Changing a nanobody against an ArnR1-like winged helix-turn-helix protein

The target is an ArnR1-like winged helix-turn-helix domain-containing protein from Thermoprotei.

Target sequence: MKKRSRARIVYDILNHLAFRGSTTITGVSYIARMPYDRAEELVMDLEKRGLVRITKTESGRIVSITDKGLKALEDLEKAIKILEKLGLDTT

Starting nanobody (VHH), numbered sequentially along the chain: DVQLQESGGGLVQAGGSLRLSCAASGSTSSLKVRGWWRQAPGKEREFVARILPDGGTGLADSVKGRFTISIDSAENTLALQMNRLKPEDTAVYYCFARDGQNYWGQGTQVTVSS

Computed backbone of the complex, before any changes:
Amino acid sequence: MKKRSRARIVYDILNHLAFRGSTTITGVSYIARMPYDRAEELVMDLEKRGLVRITKTESGRIVSITDKGLKALEDLEKAIKILEKLGLDTT
Amino acid sequence: DVQLQESGGGLVQAGGSLRLSCAASGSTSSLKVRGWWRQAPGKEREFVARILPDGGTGLADSVKGRFTISIDSAENTLALQMNRLKPEDTAVYYCFARDGQNYWGQGTQVTVSS
């Protein structure tokens, strides 16, 4: 139905982590509405950029947000508000 | 803006308990989440627990069953009850809140000796 930009998808993931703590790669696939393999690639890219951390536990891989990720989330929220004020599509 | 002040840290033997408190002041009615993060030496800050305005809680897997997060809205105070503490819980514990901006306390040291 609706198609989200990559910036909005990243915002949704980081916001979820800031509000809910952590999730799994399967959890990211639900947030991002993408297949597991693509969600895994996205999570790996976010980790490479320092925005999330992947921790291996006995129950699997846990994705959590870093300090840099929290700052990026704050900046993304400001950027989205600016784009909305300018009448640009942010969805 | 929101100001956060932690208290209750200290030294405790493994198996012991501590209760951390975080007093919040300022525009706290707009907060969408409050929680606790911690930072062990040489590591990045990691999530510990959060509580939402509706009372819903979430905890990191490493502390589930041992830690409890709560809020006293009358005193605008966030608490973290830490039971069955382990040496790996040793860290600076930070109070955290978010309304679209992130707010951090100064941190309180928790040291768990074996």
């Amino acid at each position: 139905m609706k198609k989200r930009s990559r910036a909005r998808i990243v915002y949704d993931i980081l916001n979820h982590l800031a509000f809910r703590g952590s999730t799994t790669i399967t959890g990211v696939s639900y947030i991002a509405r993408m297949p597991y393999d693509r969600a895994e690639e996205l999570v790996m890219d976010l980790e490479k950029r320092g925005l999330v951390r992947i921790t291996k536990t006995e129950s699997g891989r846990i994705v959590s947000i870093t300090d840099k990720g929290l700052k990026a989330l704050e900046d993304l929220e400001k950027a989205i508000k600016i784009l909305e004020k300018l009448g640009l599509d942010t969805t | 803006d929101v100001q956060l002040q932690e208290s209750g840290g200290g030294l405790v033997q493994a198996g012991g308990s501590l209760r951390l408190s975080c007093a919040a002041s300022g525009s706290t009615s707009s907060l969408k989440v409050r929680g606790w993060w911690r930072q062990a030496p040489g590591k990045e800050r990691e999530f510990v627990a959060r509580i939402l305005p509706d009372g819903g809680t979430g905890l990191a897997d490493s502390v589930k069953g041992r830690f409890t997060i709560s809020i006293d809205s009358a005193e605008n105070t966030l608490a973290l009850q830490m039971n069955r503490l382990k040496p790996e819980d040793t860290a600076v514990y930070y109070c955290f809140a978010r309304d679209g901006q992130n707010y951090w306390g100064q941190g309180t040291q928790v040291t768990v000796s074996s």

Nothing is measured in a lab: the structures and the effect of each change are computed predictions.

The first candidate, Q101K+N102Y in the binder's CDR3, has much weaker predicted binding than the starting design. Q101 only grazes target E74, but N102 hydrogen bonds to the backbone of target L70 and, through its own backbone, to E74. A bulky tyrosine may not fit where the small amide sits, though the candidate has no reliable pose to confirm this.

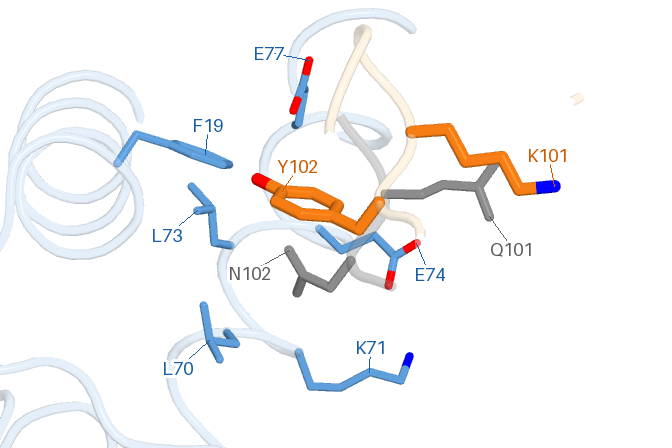
Q101K+N102Y near target L70, K71 and E74, with old side chains gray, new ones orange and target residues blue. Here and below, any dashes link polar atoms that lie close in one sampled model; the text goes by what most predictions agree on, which may be fewer bonds.

With R50E+G100Y, predicted binding is also far weaker. R50, in CDR2, lies against target F19 and R20 and hydrogen bonds to the F19 backbone, while G100 in CDR3 skims target E74 and E77. Glutamate would remove a like-charge pairing with R20, but it cannot donate a hydrogen bond. The placement is too uncertain to separate this from the added bulk at 100.

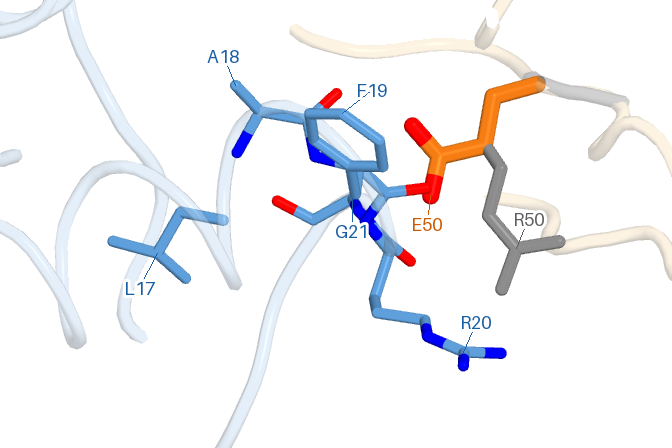
R50E, overlaid on the parent's pose, beside target F19 and R20.

K32R+R50Q leaves predicted binding about the same. In CDR1, R32 keeps the lysine's contact with target F19 and adds a salt bridge to target E77. Q50 preserves the hydrogen bond to the F19 backbone and avoids the like charge of target R20, but no longer rests against either residue. Gains and losses may cancel, and the starting design remains the parent sequence.

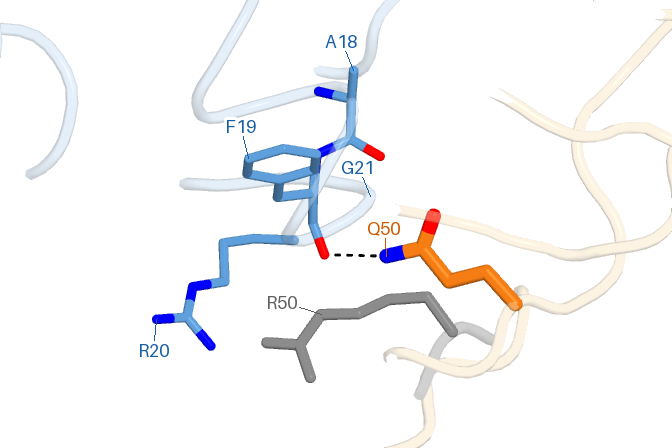
R50Q beside target A18, F19 and R20.

L31I+K32R+G56S gives stronger predicted binding and becomes the parent sequence. R32 again touches target F19 and pairs with E77, despite coming close to the positive K81. Position 31 in CDR1 and position 56 in CDR2 make no consistent target contact before or after. Arginine's broad charged tip reaching E77 is the visible explanation, but indirect effects of the other two changes cannot be excluded.

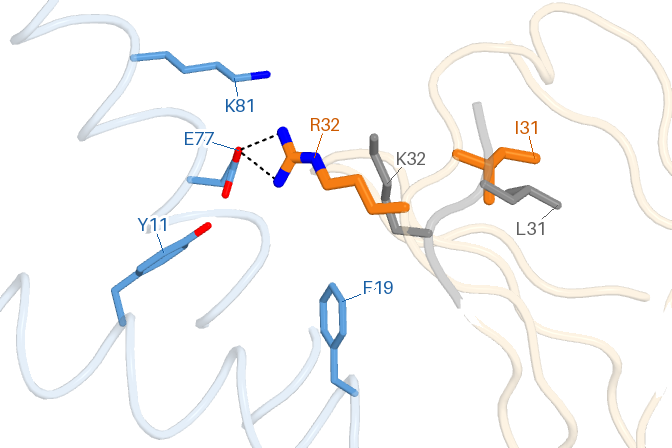
L31I+K32R with target Y11, F19, E77 and K81.

Predicted binding is much weaker for V33Y+R98L. In the parent sequence, V33 in CDR1 touches target F19, and R98 in CDR3 lies along target L73 and forms a salt bridge with E77. Leucine gives up that charge pair, and tyrosine may crowd F19. Neither idea can be checked, because the complex is not confidently modelled.

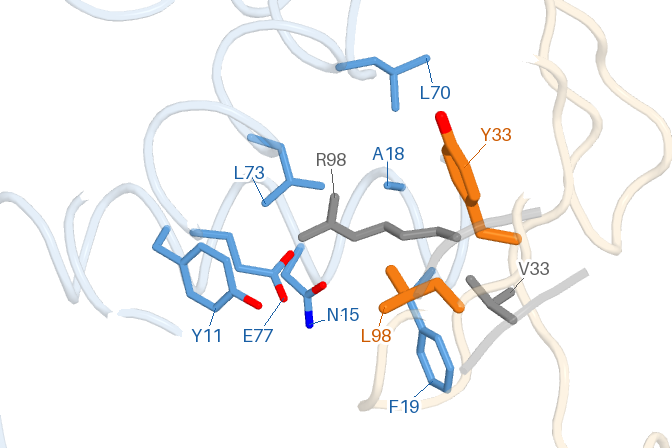
V33Y+R98L among target A18, F19, L73 and E77.

V33L+R98F makes predicted binding much stronger and is carried forward as the parent sequence. L33 reaches target A18 as well as F19. F98 gives up the salt bridge to target E77, which binder R32 still engages, and settles against F19, L73 and E74. The two side chains plausibly cover this largely nonpolar patch more fully, although their contributions are not separated.

The surrounding contacts shift too. Framework W37 gains contact with target T66 and D67, while binder F47 leaves target G21, L52 loosens from target F19, and R50 is no longer close to target R20.

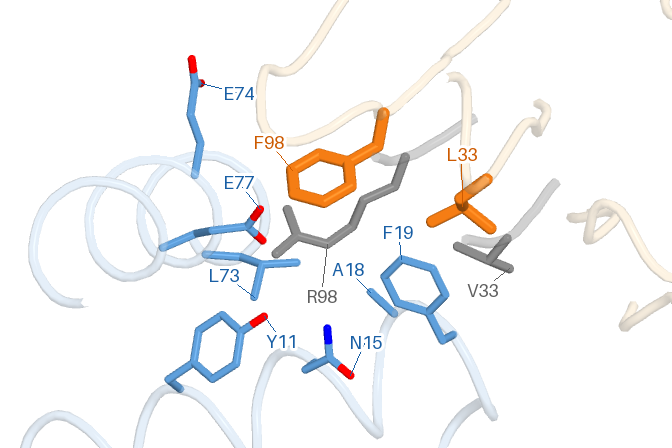
V33L+R98F with target A18, F19, L73, E74 and E77.

For L52F+N102Q, predicted binding is far weaker than for the new parent sequence. L52 in CDR2 now only brushes target F19, whereas N102 nestles against target L70 and E74 and hydrogen bonds to both. Glutamine keeps the amide but extends it by one carbon, which could spoil that geometry. With no dependable pose, the ring at 52 is also a possible cause.

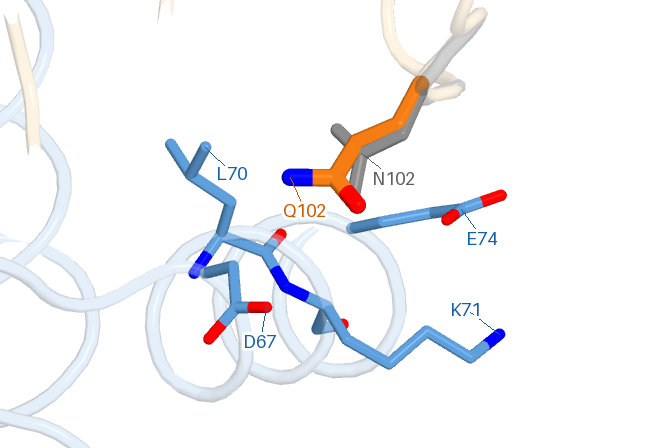
N102Q, superimposed on the parent's pose, near target L70, K71 and E74.

F96I+N102R likewise gives much weaker predicted binding. F96 in CDR3 and N102 both contact target L70 in the parent sequence. Isoleucine offers less surface than the ring, and arginine, though opposite in charge to target E74, is probably too long to reproduce asparagine's hydrogen bonds. The new contacts remain unresolved.

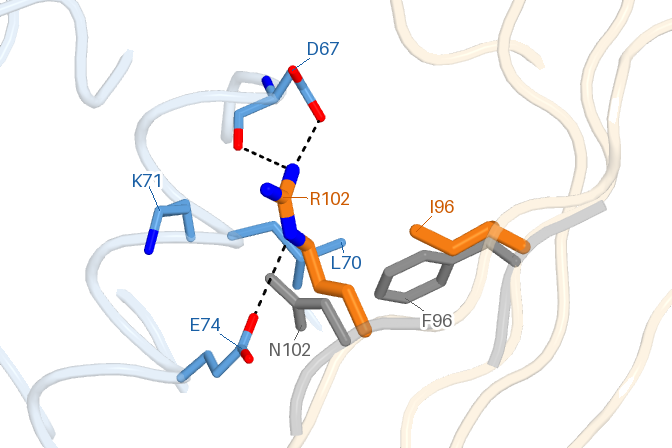
F96I+N102R around target D67, L70, K71 and E74.

R50M+F98K is predicted to bind much more weakly. Methionine cannot supply arginine's hydrogen bond to the target F19 backbone, and lysine puts a flexible, charged chain where the ring meets target F19 and L73. Both flanks of the F19 contact are altered at once, which may be why no convincing pose emerges.

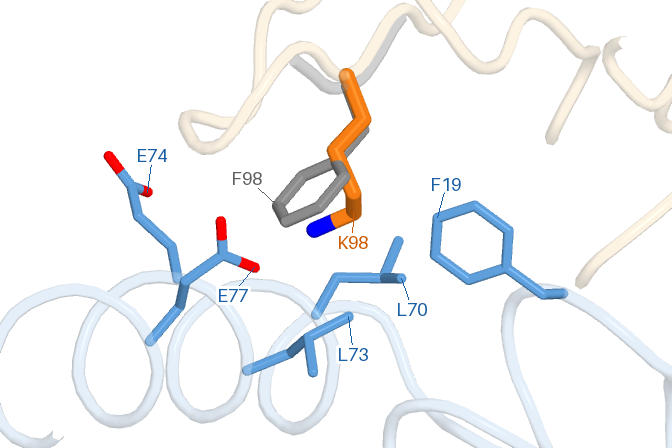
F98K, placed on the parent's pose, among target F19, L73, E74 and E77.

With F98K+N102D, predicted binding again becomes far weaker, and the binder's position is uncertain. The ring at 98 is lost as before. Aspartate is about the size of asparagine, but it lacks the side-chain donor for the target L70 backbone and would bring a negative charge next to target E74.

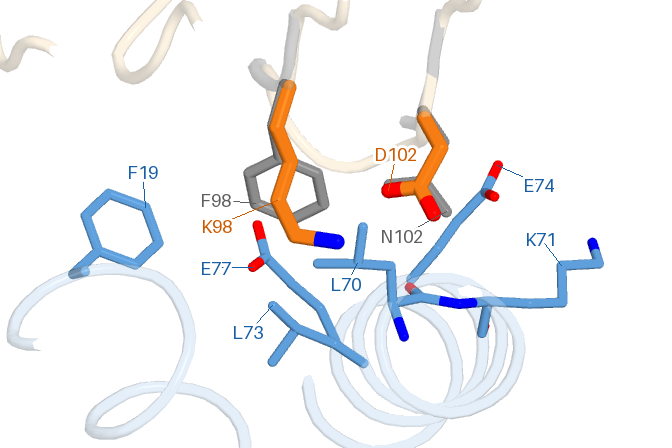
F98K+N102D, overlaid on the parent's pose, with target F19, L70, L73 and E74.

The CDR2 pair R50W+L52F yields much weaker predicted binding. Both positions border target F19, so aromatic rings might seem a natural match. They may instead crowd the site and displace the hydrogen bond that R50 makes to the F19 backbone, though the model offers no trustworthy arrangement to inspect.

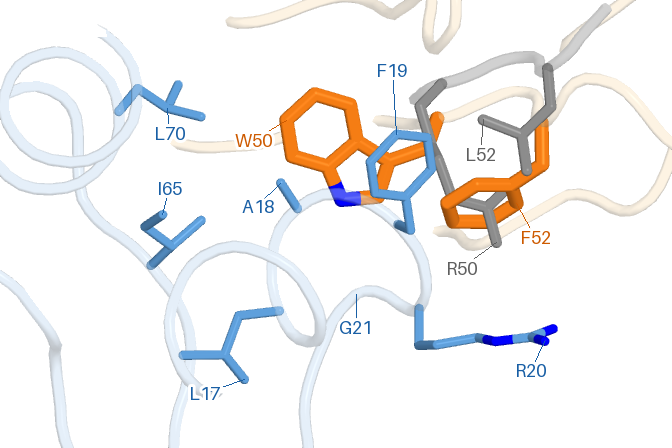
R50W+L52F near target A18, F19 and R20.

Predicted binding is far weaker for G100Y+N102W. G100 passes lightly over target E74, E77 and K78, and N102 fits closely against L70 and E74. Large rings could obstruct the approach of CDR3 to this helix, and replacing glycine also restricts the loop's backbone. These are inferences from the parent sequence, since the candidate does not dock with confidence.

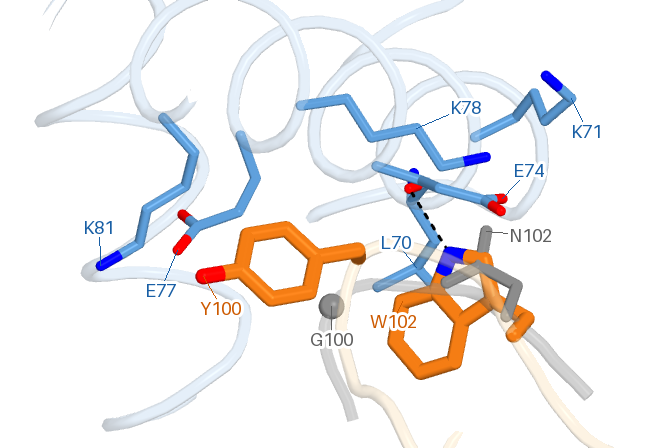
G100Y+N102W along target L70, E74, E77 and K78.

R50Q+L52F+N102I also has much weaker predicted binding and no settled pose. Q50 retains the hydrogen bond to the target F19 backbone in an earlier candidate, so suspicion falls more on the other two changes. Isoleucine at 102 has no side-chain group for hydrogen bonding to target L70 or E74, and F52 adds bulk beside F19.

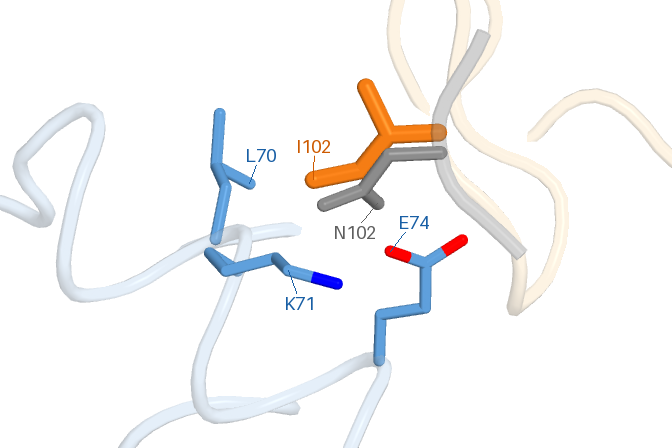
N102I beside target L70, K71 and E74.

P53G+F98R makes predicted binding far weaker. Here the contacts can be read: R98 touches target L73 and restores the salt bridge to E77, but lacks the ring's contacts with F19 and E74. Binder L52 returns to F19, while N102 loses its close fit against target L70 and a hydrogen bond to E74. The salt bridge appears a poor trade for the ring, although G53, which has no steady target contact, could also loosen CDR2.

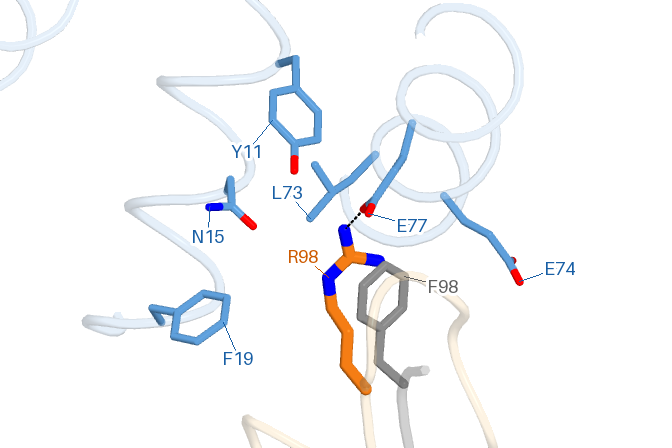
F98R with target F19, L73, E74 and E77.

Though a modest chemical change, L33I+N102S gives much weaker predicted binding. Isoleucine branches closer to the backbone than leucine and may cover target A18 and F19 less well. Serine can hydrogen bond but may be too short to span target L70 and E74. No reliable structure distinguishes the two effects.

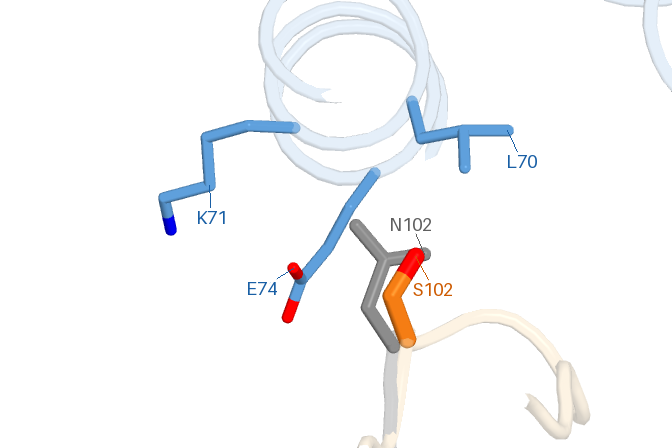
N102S, set on the parent's pose, near target L70, K71 and E74.

For L52W+F96L, predicted binding is far weaker, and the pose is again in doubt. Tryptophan greatly enlarges a residue that only skirts target F19, while leucine removes the ring that rests against target L70. Crowding at the first site or thinner coverage at the second could account for the result.

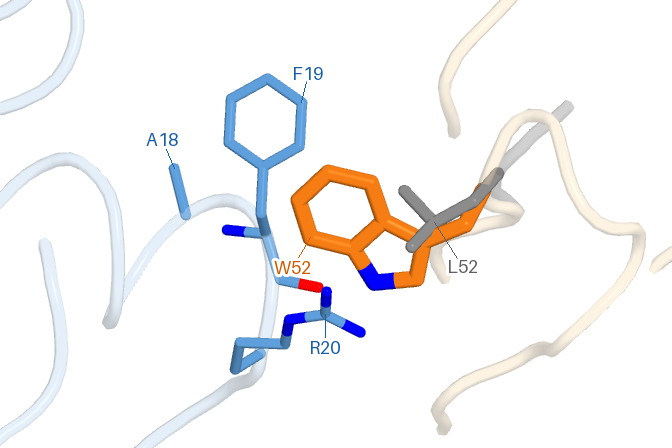
L52W, superimposed on the parent's pose, beside target A18, F19 and R20.

R32Y+R50Y+G100K is predicted to bind much more weakly. The tyrosines replace both arginines that touch target F19, removing the R32 salt bridge to target E77 and probably disturbing the hydrogen bond from position 50. Lysine at 100 would face target E74 and E77, but also the positive K78. The modelled complex is too uncertain to show which change matters.

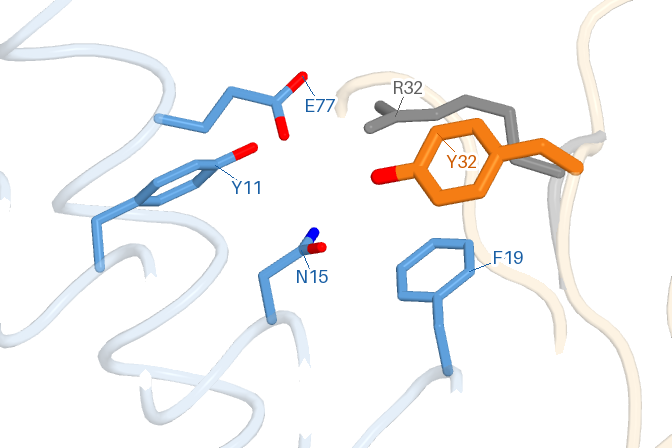
R32Y, overlaid on the parent's pose, with target Y11, F19 and E77.

With F98R+G100S+Q101H, predicted binding is much weaker. S100 and H101 still only graze the target helix around E74. R98 again pairs with target E77 at the expense of the ring's contacts with F19 and E74, and binder N102 again loses its fit against target L70 and a hydrogen bond to E74. The same pattern with different accompanying changes suggests that F98 matters and helps seat the rest of CDR3.

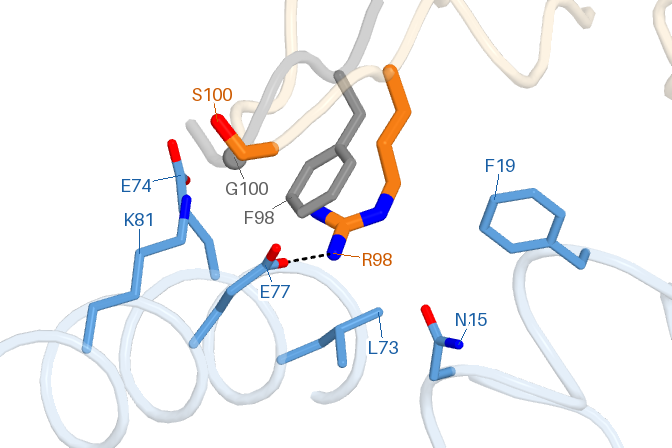
F98R+G100S near target F19, L73, E74, E77 and K81.

The best design is therefore the parent sequence carrying L31I+K32R+V33L+G56S+R98F. It has a confidently modelled interface and much stronger predicted binding than the starting design.

Final sequence: DVQLQESGGGLVQAGGSLRLSCAASGSTSSIRLRGWWRQAPGKEREFVARILPDGSTGLADSVKGRFTISIDSAENTLALQMNRLKPEDTAVYYCFAFDGQNYWGQGTQVTVSS

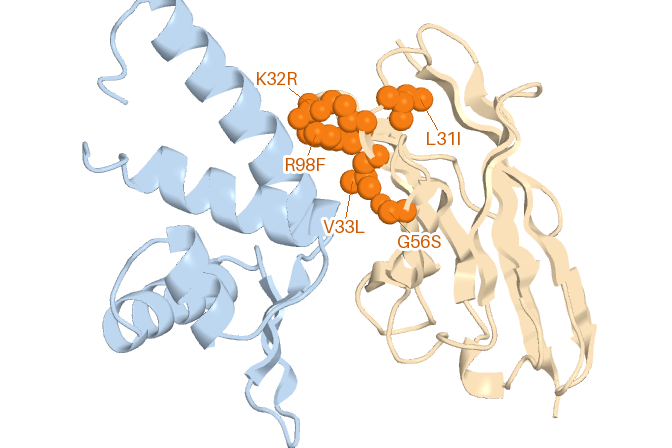
The whole final complex, with the target pale blue, the binder pale orange and side chains that differ from the start as orange spheres.

The predictions favor a binder that covers the target's nonpolar A18, F19, L70 and L73 and places polar groups precisely around them. Near target F19, that means a medium aliphatic side chain such as leucine at binder position 33 and phenylalanine at 98, which also reaches L73 and E74. Arginine at 32 supplies the salt bridge to target E77, and position 50 suits a hydrogen bond donor for the F19 backbone, with arginine retained and glutamine tolerated in one background. Around target L70, the favored binder keeps the aromatic W37, F96 and W104, along with the compact amide of N102. Framework E44 pairs with target R53 and R45 touches target D67, though these, like W37 and W104, are never varied.

The predictions argue against a positive charge in place of F98, large rings at 50, 52 or 100, smaller side chains at 96, and replacing N102, since every candidate that alters it has much weaker predicted binding. Each of these changes is tested alongside others, so the warnings are firmer for the combinations than for any single residue.